The starting design was an antibody Fv modelled against a BTB domain-containing protein from Triticum, possibly just one domain of it.

Target sequence: MKEDKMASVIQIKDMESKVFQALLSFIYTDSLPEMEMNTIEEGKAQETLWLQHLLAAADTYDLQRLKALCEERLCEHIDVSSMTTILTQAEQLNCCGMKGVCFEFSQNYH

Starting heavy and light chains: VH: EVQLVESGGNLVQPGGSLRLSCEVSGFTVKGQIMSWVRQAPGQGLEWLSIILPGDYTEYAESVKDRFTISRPDSKNTLYLQMNSLRAEDTGTYFCARLEIKKRKLSYVWGQGTTVTVSS VL: DIQMTQSPSSLSASVGDRVTITCQASQDIDNFLNWYQQKPGKAPKLLIYGASILQTGVSSKFSGSGSGTHFTLTISSLQPEDIATYYCQQLYELESSFGGGTKVEIK

Co-folded model of the target and the binder:
């Protein structure tokens, strides 16, 4: 129980540090860096979460190009496991393109 | 135009508590990256705390477990709750917003509020 | 935590002198280094951001240089209005930090 709580806190801190570093990289280079990953499955889920946090920051700071880059990359991450969280965020931030891709995915999947 | 105005600085006894406020204008506090920084009399600037868009917080070791940064959704105000105050907490306290623009990262500062911890 | 070592802690110079202040980071911070001027009773005022970019409205007598771990702030011709304490700040990580400050005085 206590070990699980501490592990969860460490993961959140690492994620927020990586989001902050991506913001710094974008401001300087106008590009979105690749996130380092441990495994393909773990890396895909972690990259999705990273992109969602970064999209939220981009929206808050009105960084329109970063927002568009995050949306484009998140659309590439839509699958059975990620669609619900991506759609929820697209509704919250009014990301019409992302909403459309989620809707098309759900129709094609049955 | 972005402005930050701190208030709530006062004289307080050791062991006491105080809550500082930072009212902002020109934007909403929600989701912003904001910090508190202090300066003891005649001393340098000391970073204390930060709050991020997801309300994730970090603290300097010197104030960890005694100070709490927060921004309730019902108000457009950043707070610093200070408990178990000590003489070394005496100083001027600034709130700051992290400004993020093309090729620019900087703090935008308030004018500060003064806290004195004395018997 | 990234430690910022600023030198000198104080200096005295004559009106018109070129003044150089240095800041050393304990690790590579790329160019995420800002310089501030602070006068007594006032909030810090941004002079330089991104190690070398002059803030809008700041006199061109101020310039910054460096990257990685070694940074400098230069005042090309010191004037009485430049009497202040100067600070560097790293914004490379969430937990920001400041140099110890350089108090600049006129002889």

Numbering is sequential along each chain rather than by an antibody scheme. Antibody residues are labelled heavy or light, and the rest belong to the target. All structures and binding effects here are a prediction model's best guesses, and none was measured.

The Fv sat on a largely helical surface. In CDR-H3, heavy Leu98, Ile100 and Leu105 covered the target's hydrophobic Phe20, Leu23, Leu24, Ile27 and Tyr61, while heavy Arg103 lay against Tyr28. Heavy Tyr56 rested on Ile12, Lys13 and Glu16, and both heavy Glu58 and light Glu95 formed salt bridges with Lys13. Other light-chain contacts ran from Ser17 to Tyr28. Each candidate was built on the best design so far, called the reference, and compared with it.

## Candidate 1

Heavy p.Pro53Gln + p.Leu105Val was predicted to bind better and became the reference. In CDR-H2, heavy Gln53 reached target Ala56, where proline had made no lasting contact. Heavy Val105 kept Leu24 and Ile27 and added packing and a backbone hydrogen bond with Tyr28, which heavy Arg103 stopped packing against. The shorter side chain may have let the loop settle closer, though either mutation could account for the gain.

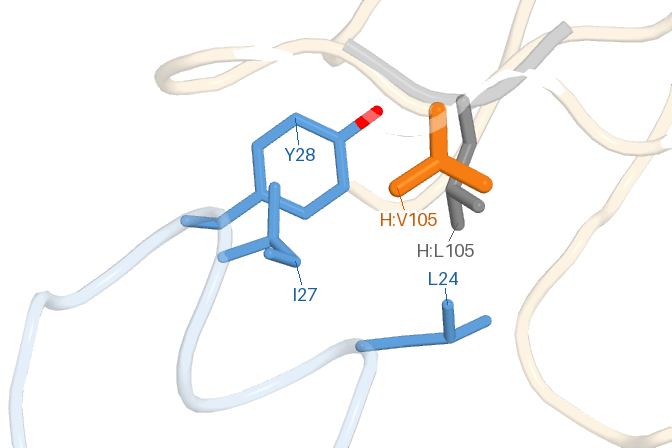
Heavy p.Leu105Val, with the old side chain in gray, the new in orange, and target Leu24, Ile27 and Tyr28 in blue. Dashes in these pictures mark polar contacts in a single prediction; only those that persist from model to model count as bonds in the text.

## Candidate 2

With heavy p.Gly31Leu + p.Arg103Gly and light p.Leu94Gly, predicted affinity was far lower, and no reliable binding mode emerged. Light Leu94 had covered target Glu16, Ser17 and Phe20, heavy Arg103 had bonded backbone to backbone with Ile27, and heavy Gly31 had only grazed Thr60. The new glycines plausibly removed packing and loosened both CDR3 loops.

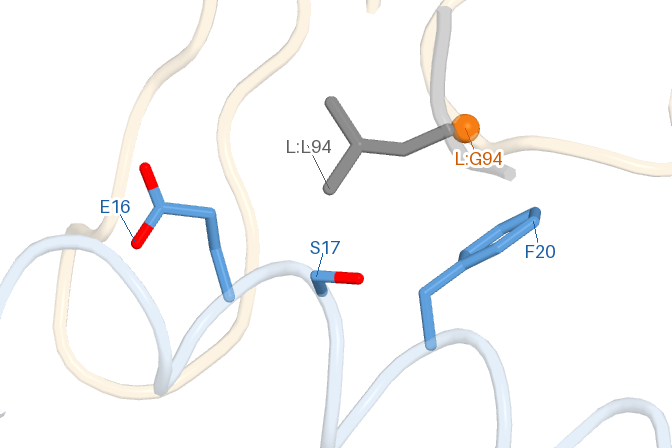
Light p.Leu94Gly beside target Glu16, Ser17 and Phe20.

## Candidate 3

Heavy p.Ile33Leu and light p.Phe32Met + p.Glu93Asp were predicted to destabilize the complex severely. The model could not place this Fv with confidence. Heavy Ile33 had fitted against target Phe20 and Tyr61, and light Phe32 against Leu24, Ser25 and Tyr28, whereas light Glu93 was peripheral. Even conservative swaps alter shape, and flexible methionine may be a poor substitute for a flat ring.

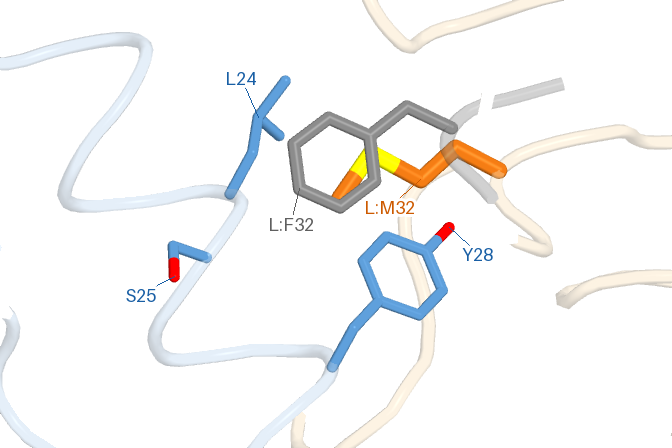
Light p.Phe32Met beside target Leu24, Ser25 and Tyr28.

## Candidate 4

Heavy p.Tyr56Phe left predicted affinity about the same and was not kept. The ring stayed on target Glu16 and traded Ile12 for Lys13, suggesting that its hydroxyl contributed little.

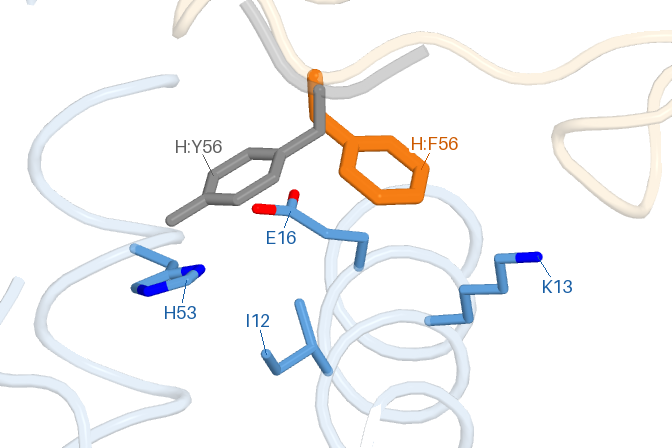
Heavy p.Tyr56Phe with target Ile12, Lys13, Glu16 and His53.

## Candidate 5

Heavy p.Val105Leu with light p.Asn31Arg + p.Glu95Ser + p.Ser96Leu was inferior by the score. Heavy Leu105 held only target Leu24, giving up Ile27 and Tyr28, and heavy Arg103 lost its backbone bond to Ile27. Light Leu96 gained Phe20, light Arg31 merely brushed Tyr28 and Thr29, and light Ser95 lost a marginal contact with Lys13. This fitted a preference for valine at heavy 105 without isolating it.

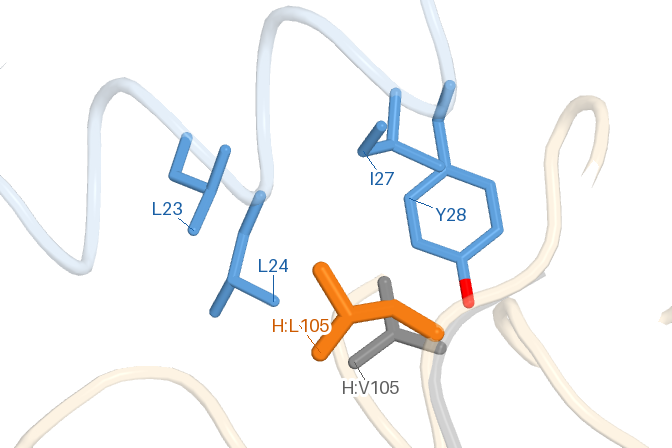
Heavy p.Val105Leu with target Leu23, Leu24, Ile27 and Tyr28.

## Candidate 6

The combination of heavy p.Leu98Lys and light p.Gly50Ser + p.Tyr92His was predicted to bind far worse, with no dependable pose. Heavy Leu98 had lain against target Phe20 and bonded through its backbone to Tyr61. Light Tyr92 had rested on Gln21, and light Gly50 had skimmed Tyr28. Burying a lysine charge among aromatic rings is a likely culprit, although the light mutations may have contributed.

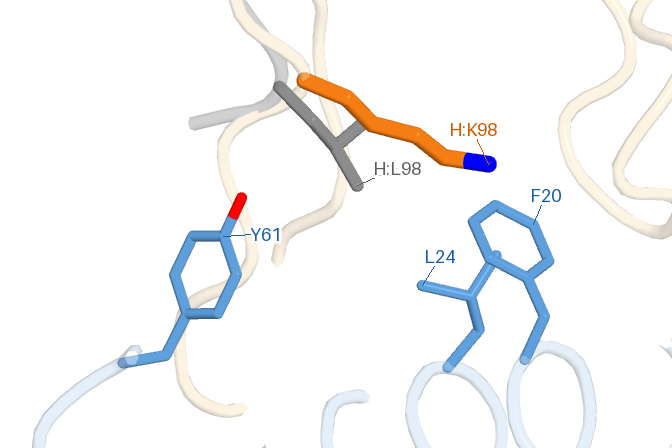
Heavy p.Leu98Lys, laid onto the reference pose, with target Phe20, Leu24 and Tyr61.

## Candidate 7

On its own, heavy p.Ile100Ser lowered predicted affinity sharply and left the docking uncertain. The isoleucine had nestled among target Leu23, Ile27, Tyr61 and Leu63. Small, polar serine cannot fill that much hydrophobic space, so this position appeared to be a central anchor.

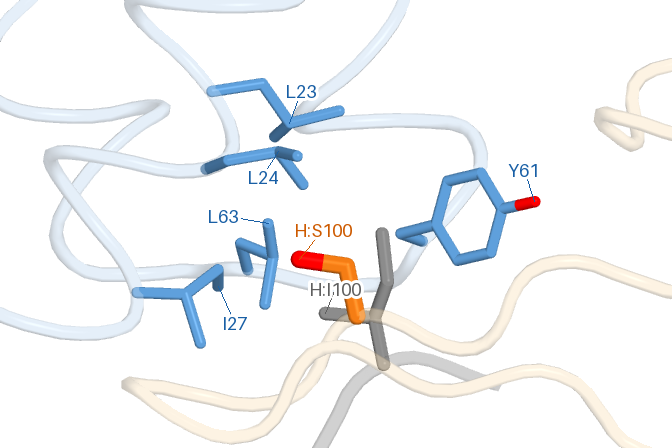
Heavy p.Ile100Ser, laid onto the reference pose, with target Leu23, Leu24, Ile27, Tyr61 and Leu63.

## Candidate 8

Heavy p.Gly54Ser was predicted to stabilize the complex and was carried forward. Glycine had made no stable contact, whereas serine hydrogen-bonded to target Glu16, and nearby heavy Leu52 gained packing on Phe20. A small hydroxyl donor probably suited the carboxylate because it could bond without crowding the loop.

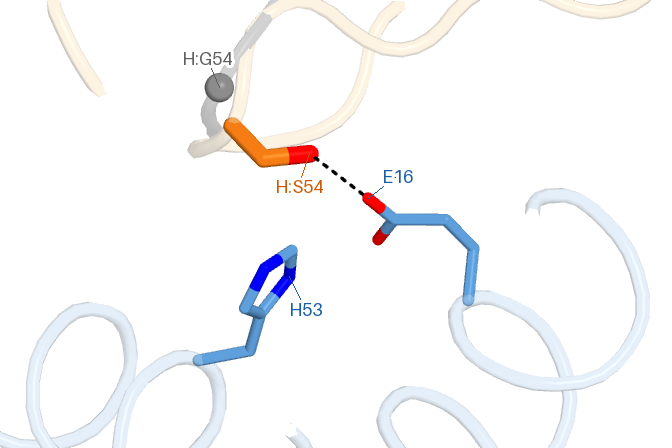
Heavy p.Gly54Ser near target Glu16 and His53.

## Candidate 9

Heavy p.Val29Ser + p.Leu52Phe was about level by the score, so the reference stayed. Heavy position 29 remained off the interface, and heavy Phe52 kept target Glu16 but lost Phe20. Heavy Gln53 gained bonds to the backbone of His53 and Ala57, perhaps offsetting packing lost by heavy Ile33 and Ile100.

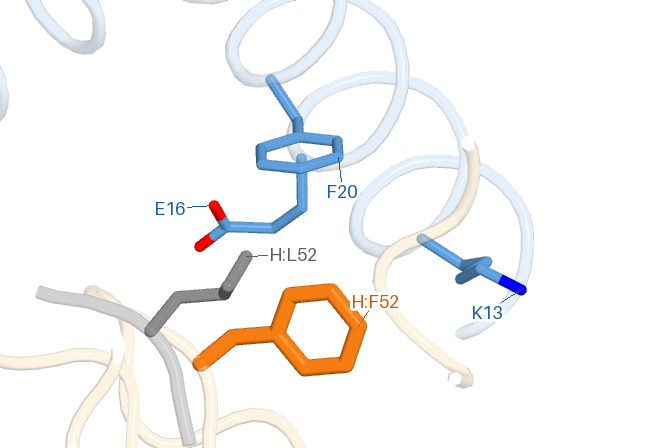
Heavy p.Leu52Phe with target Lys13, Glu16 and Phe20.

## Candidate 10

Predicted affinity was higher for heavy p.Leu52Phe + p.Asp55Gly with light p.Asn31Ile + p.Ser96Thr, which became the reference. Light Ile31 packed against target Tyr28, which asparagine had hardly reached, a sensible pairing of aliphatic side chain and ring. Heavy Phe52 again kept Glu16 and lost Phe20, while heavy Gly55 and light Thr96 made no persistent contacts.

Elsewhere, heavy Ser54 added a backbone bond to Glu16, heavy Tyr56 reached Val9 and heavy Arg103 regained Tyr28, though heavy Ile33 let go of Phe20 and Tyr61. No single mutation could be credited.

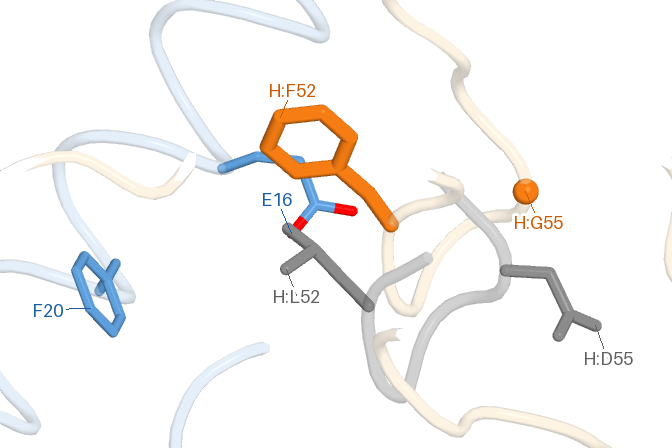
Heavy p.Leu52Phe + p.Asp55Gly near target Glu16 and Phe20.

## Candidate 11

Heavy p.Lys102Arg with light p.Asp30Lys + p.Glu93Phe was superior by the score and took over as the reference. Direct contacts did not explain why: heavy Arg102 and light Lys30 had no consistent partners, and light Phe93 only grazed target Phe20 and Gln21. The effect may have been indirect, as heavy Gln32 and Ile33 gained hydrogen bonds to Tyr61 while CDR-H2 shed some contacts with Glu16 and Val9.

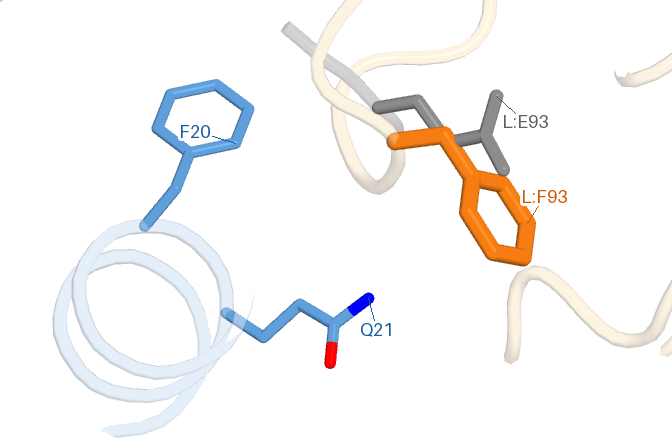
Light p.Glu93Phe near target Phe20 and Gln21.

## Candidate 12

Heavy p.Gly31Leu + p.Phe52Ile was predicted to bind worse. Heavy Ile52 touched target Glu16 where phenylalanine had by now settled on Phe20, and heavy Leu31 remained marginal at Thr60. Heavy Lys30 gained a salt bridge with Asp62, but heavy Gln32 lost its bond to Tyr61 and heavy Val105 left Tyr28. The new contacts apparently did not compensate for the weaker hold on these aromatics.

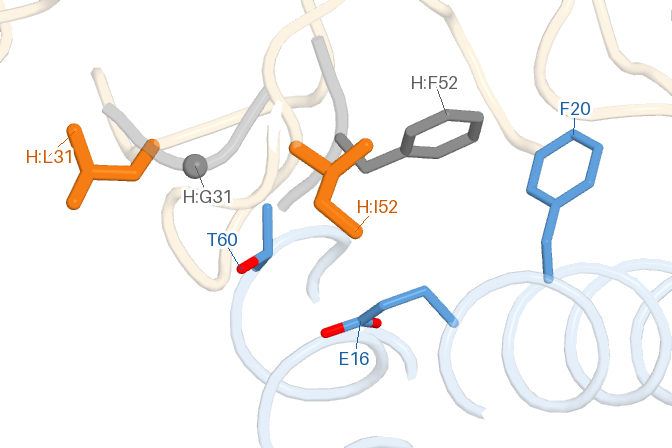
Heavy p.Phe52Ile + p.Gly31Leu with target Glu16, Phe20 and Thr60.

## Candidate 13

Heavy p.Gln53Tyr was predicted to destabilize the complex. Glutamine had lain on target Ala56, Ala57 and Thr60. Tyrosine kept the alanines, dropped Thr60, reached Val19 and His53, and bonded to the latter's backbone. However, heavy Gln32 lost its bond to Tyr61 and heavy Glu58 its salt bridge with Lys13. The bulky ring may have bought local contacts by displacing its neighbours.

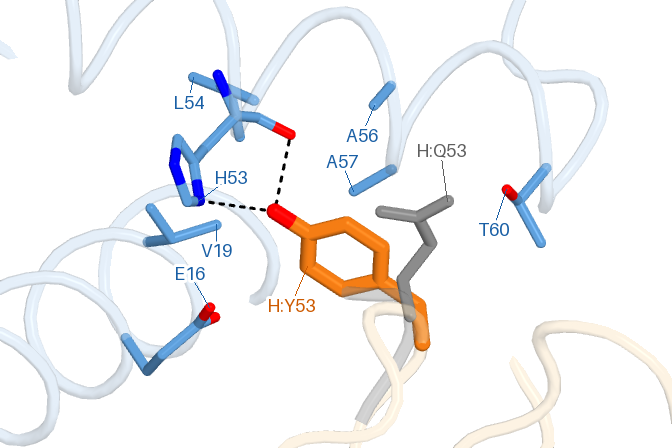
Heavy p.Gln53Tyr with target Val19, His53, Ala56, Ala57 and Thr60.

## Candidate 14

Light p.Tyr92Met made no real difference to predicted binding and was set aside. Methionine packed against target Gln21 as tyrosine had, so this contact did not seem to require a ring.

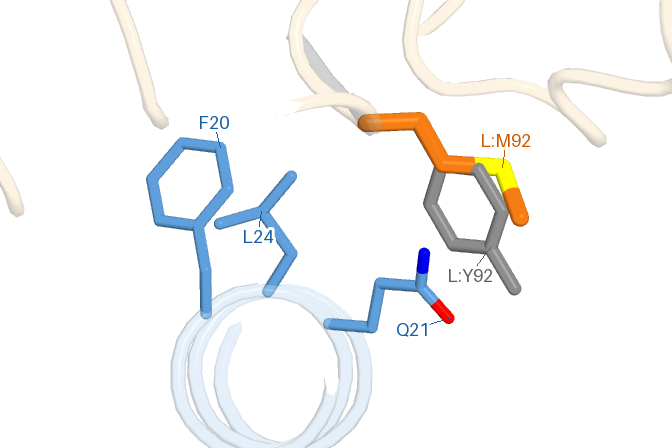
Light p.Tyr92Met with target Phe20, Gln21 and Leu24.

## Candidate 15

Light p.Phe93Trp gave lower predicted affinity. Both rings made only glancing contact with target Phe20 and Gln21, while light Glu95 gained a salt bridge with Lys13 and heavy Phe52 gained Glu16. The contacts offered no explanation for the decline.

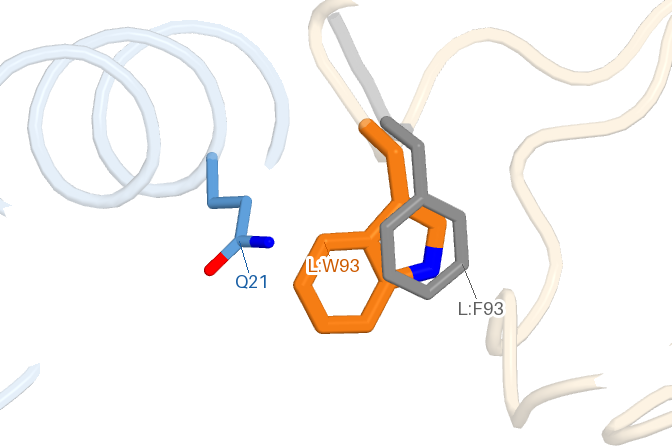
Light p.Phe93Trp near target Gln21.

## Candidate 16

By the score, light p.Gly50Ala was roughly equivalent, and glycine was retained. Its backbone bond to target Tyr28 disappeared, and heavy Val105 lost Ile27 and Tyr28. New packing by heavy Arg103 on Tyr28 and heavy Leu98 on Phe20 may have balanced this.

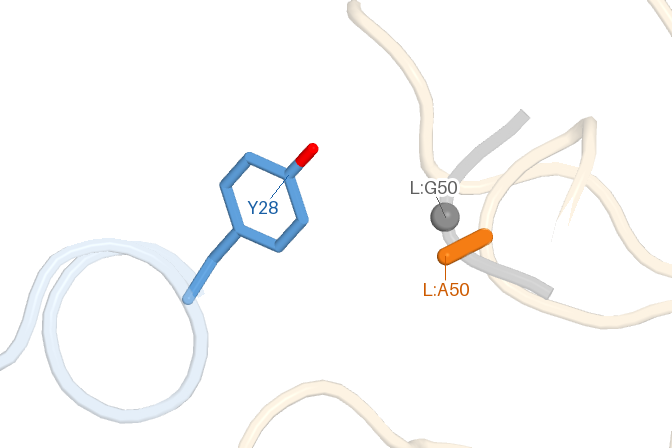
Light p.Gly50Ala beside target Tyr28.

## Candidate 17

Heavy p.Gln53Pro + p.Ser54Gly + p.Arg103Lys with light p.Tyr92Phe was far inferior by the score. The two CDR-H2 reversions erased packing on target Ala56, Ala57 and Thr60 and the bond to Glu16, and heavy Gln32 left Tyr61. Heavy Lys103 gained backbone bonds to Ile27 and Tyr28, and light Phe92 gained one to Gln21. The CDR-H2 losses probably outweighed these additions.

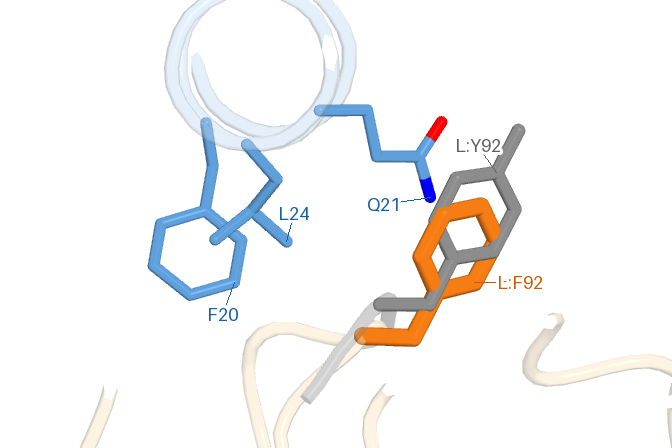
Light p.Tyr92Phe with target Phe20, Gln21 and Leu24.

## Candidate 18

Heavy p.Ser54Gly + p.Leu98Met and light p.Phe93Thr were together predicted to bind worse. Heavy Gly54 again forfeited the bond to target Glu16, heavy Met98 exchanged a backbone bond to Tyr61 for packing on Phe20, and light Thr93 stayed peripheral. Heavy Ile100 also lost Leu23, and heavy Val105 lost Ile27 and its bond to Tyr28, so both heavy loops may have contributed.

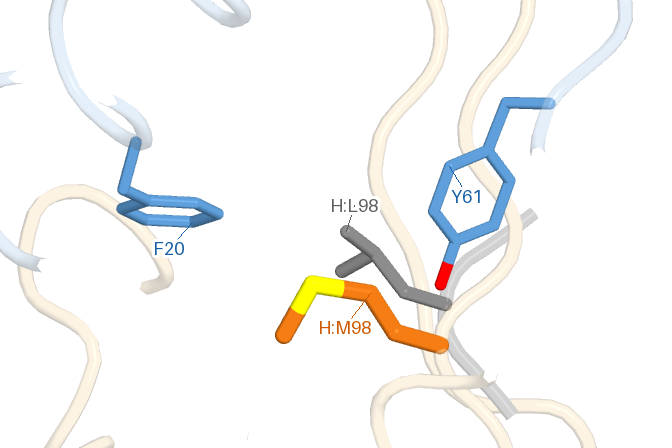
Heavy p.Leu98Met with target Phe20 and Tyr61.

## The final design

Candidate 11 was the overall best, with a confidently modelled interface and predicted affinity far above the start. It carried heavy p.Leu52Phe + p.Pro53Gln + p.Gly54Ser + p.Asp55Gly + p.Lys102Arg + p.Leu105Val and light p.Asp30Lys + p.Asn31Ile + p.Glu93Phe + p.Ser96Thr.

Final sequences: VH: EVQLVESGGNLVQPGGSLRLSCEVSGFTVKGQIMSWVRQAPGQGLEWLSIIFQSGYTEYAESVKDRFTISRPDSKNTLYLQMNSLRAEDTGTYFCARLEIKRRKVSYVWGQGTTVTVSS VL: DIQMTQSPSSLSASVGDRVTITCQASQDIKIFLNWYQQKPGKAPKLLIYGASILQTGVSSKFSGSGSGTHFTLTISSLQPEDIATYYCQQLYFLETSFGGGTKVEIK

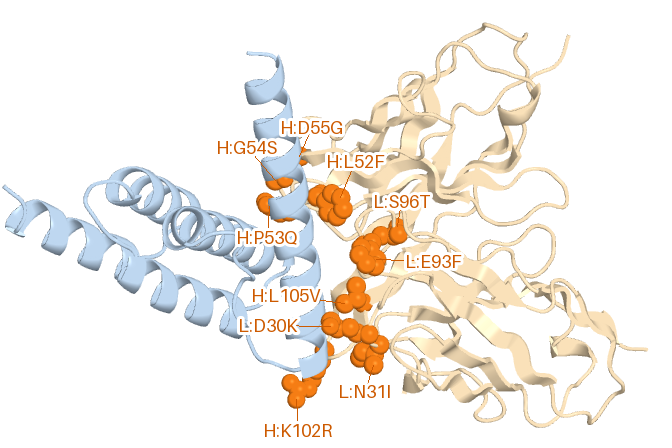
The final complex, with the target in pale blue, the Fv in pale orange and side chains that differ from the start as orange spheres.

## What the predictions favored

The predictions favored close-fitting hydrophobic side chains over the target's nonpolar patch, most clearly heavy Ile100 against Leu23, Ile27 and Tyr61. The best design also covered Leu24 and Tyr28 with heavy Val105 and light Phe32, added light Ile31 on Tyr28, and met Phe20 with heavy Phe52 and light Leu94, though these choices were never tested alone.

Around that patch, the models preferred a small donor at heavy 54 for Glu16, and glutamine over tyrosine at heavy 53. Tyr61 was held by hydrogen bonds from heavy Gln32 and the backbones of heavy Ile33 and Leu98, and Lys13 by acidic heavy Glu58. Heavy 56 accepted phenylalanine, light 92 methionine and light 50 alanine, without predicted benefit.

The predictions argued against a small polar residue at heavy 100 and oversized rings at heavy 53 or light 93. Less directly, they disfavored a charge at heavy 98 and stripping side chains from the CDR3 loops. Extra local contacts were a poor guide when established ones were lost elsewhere.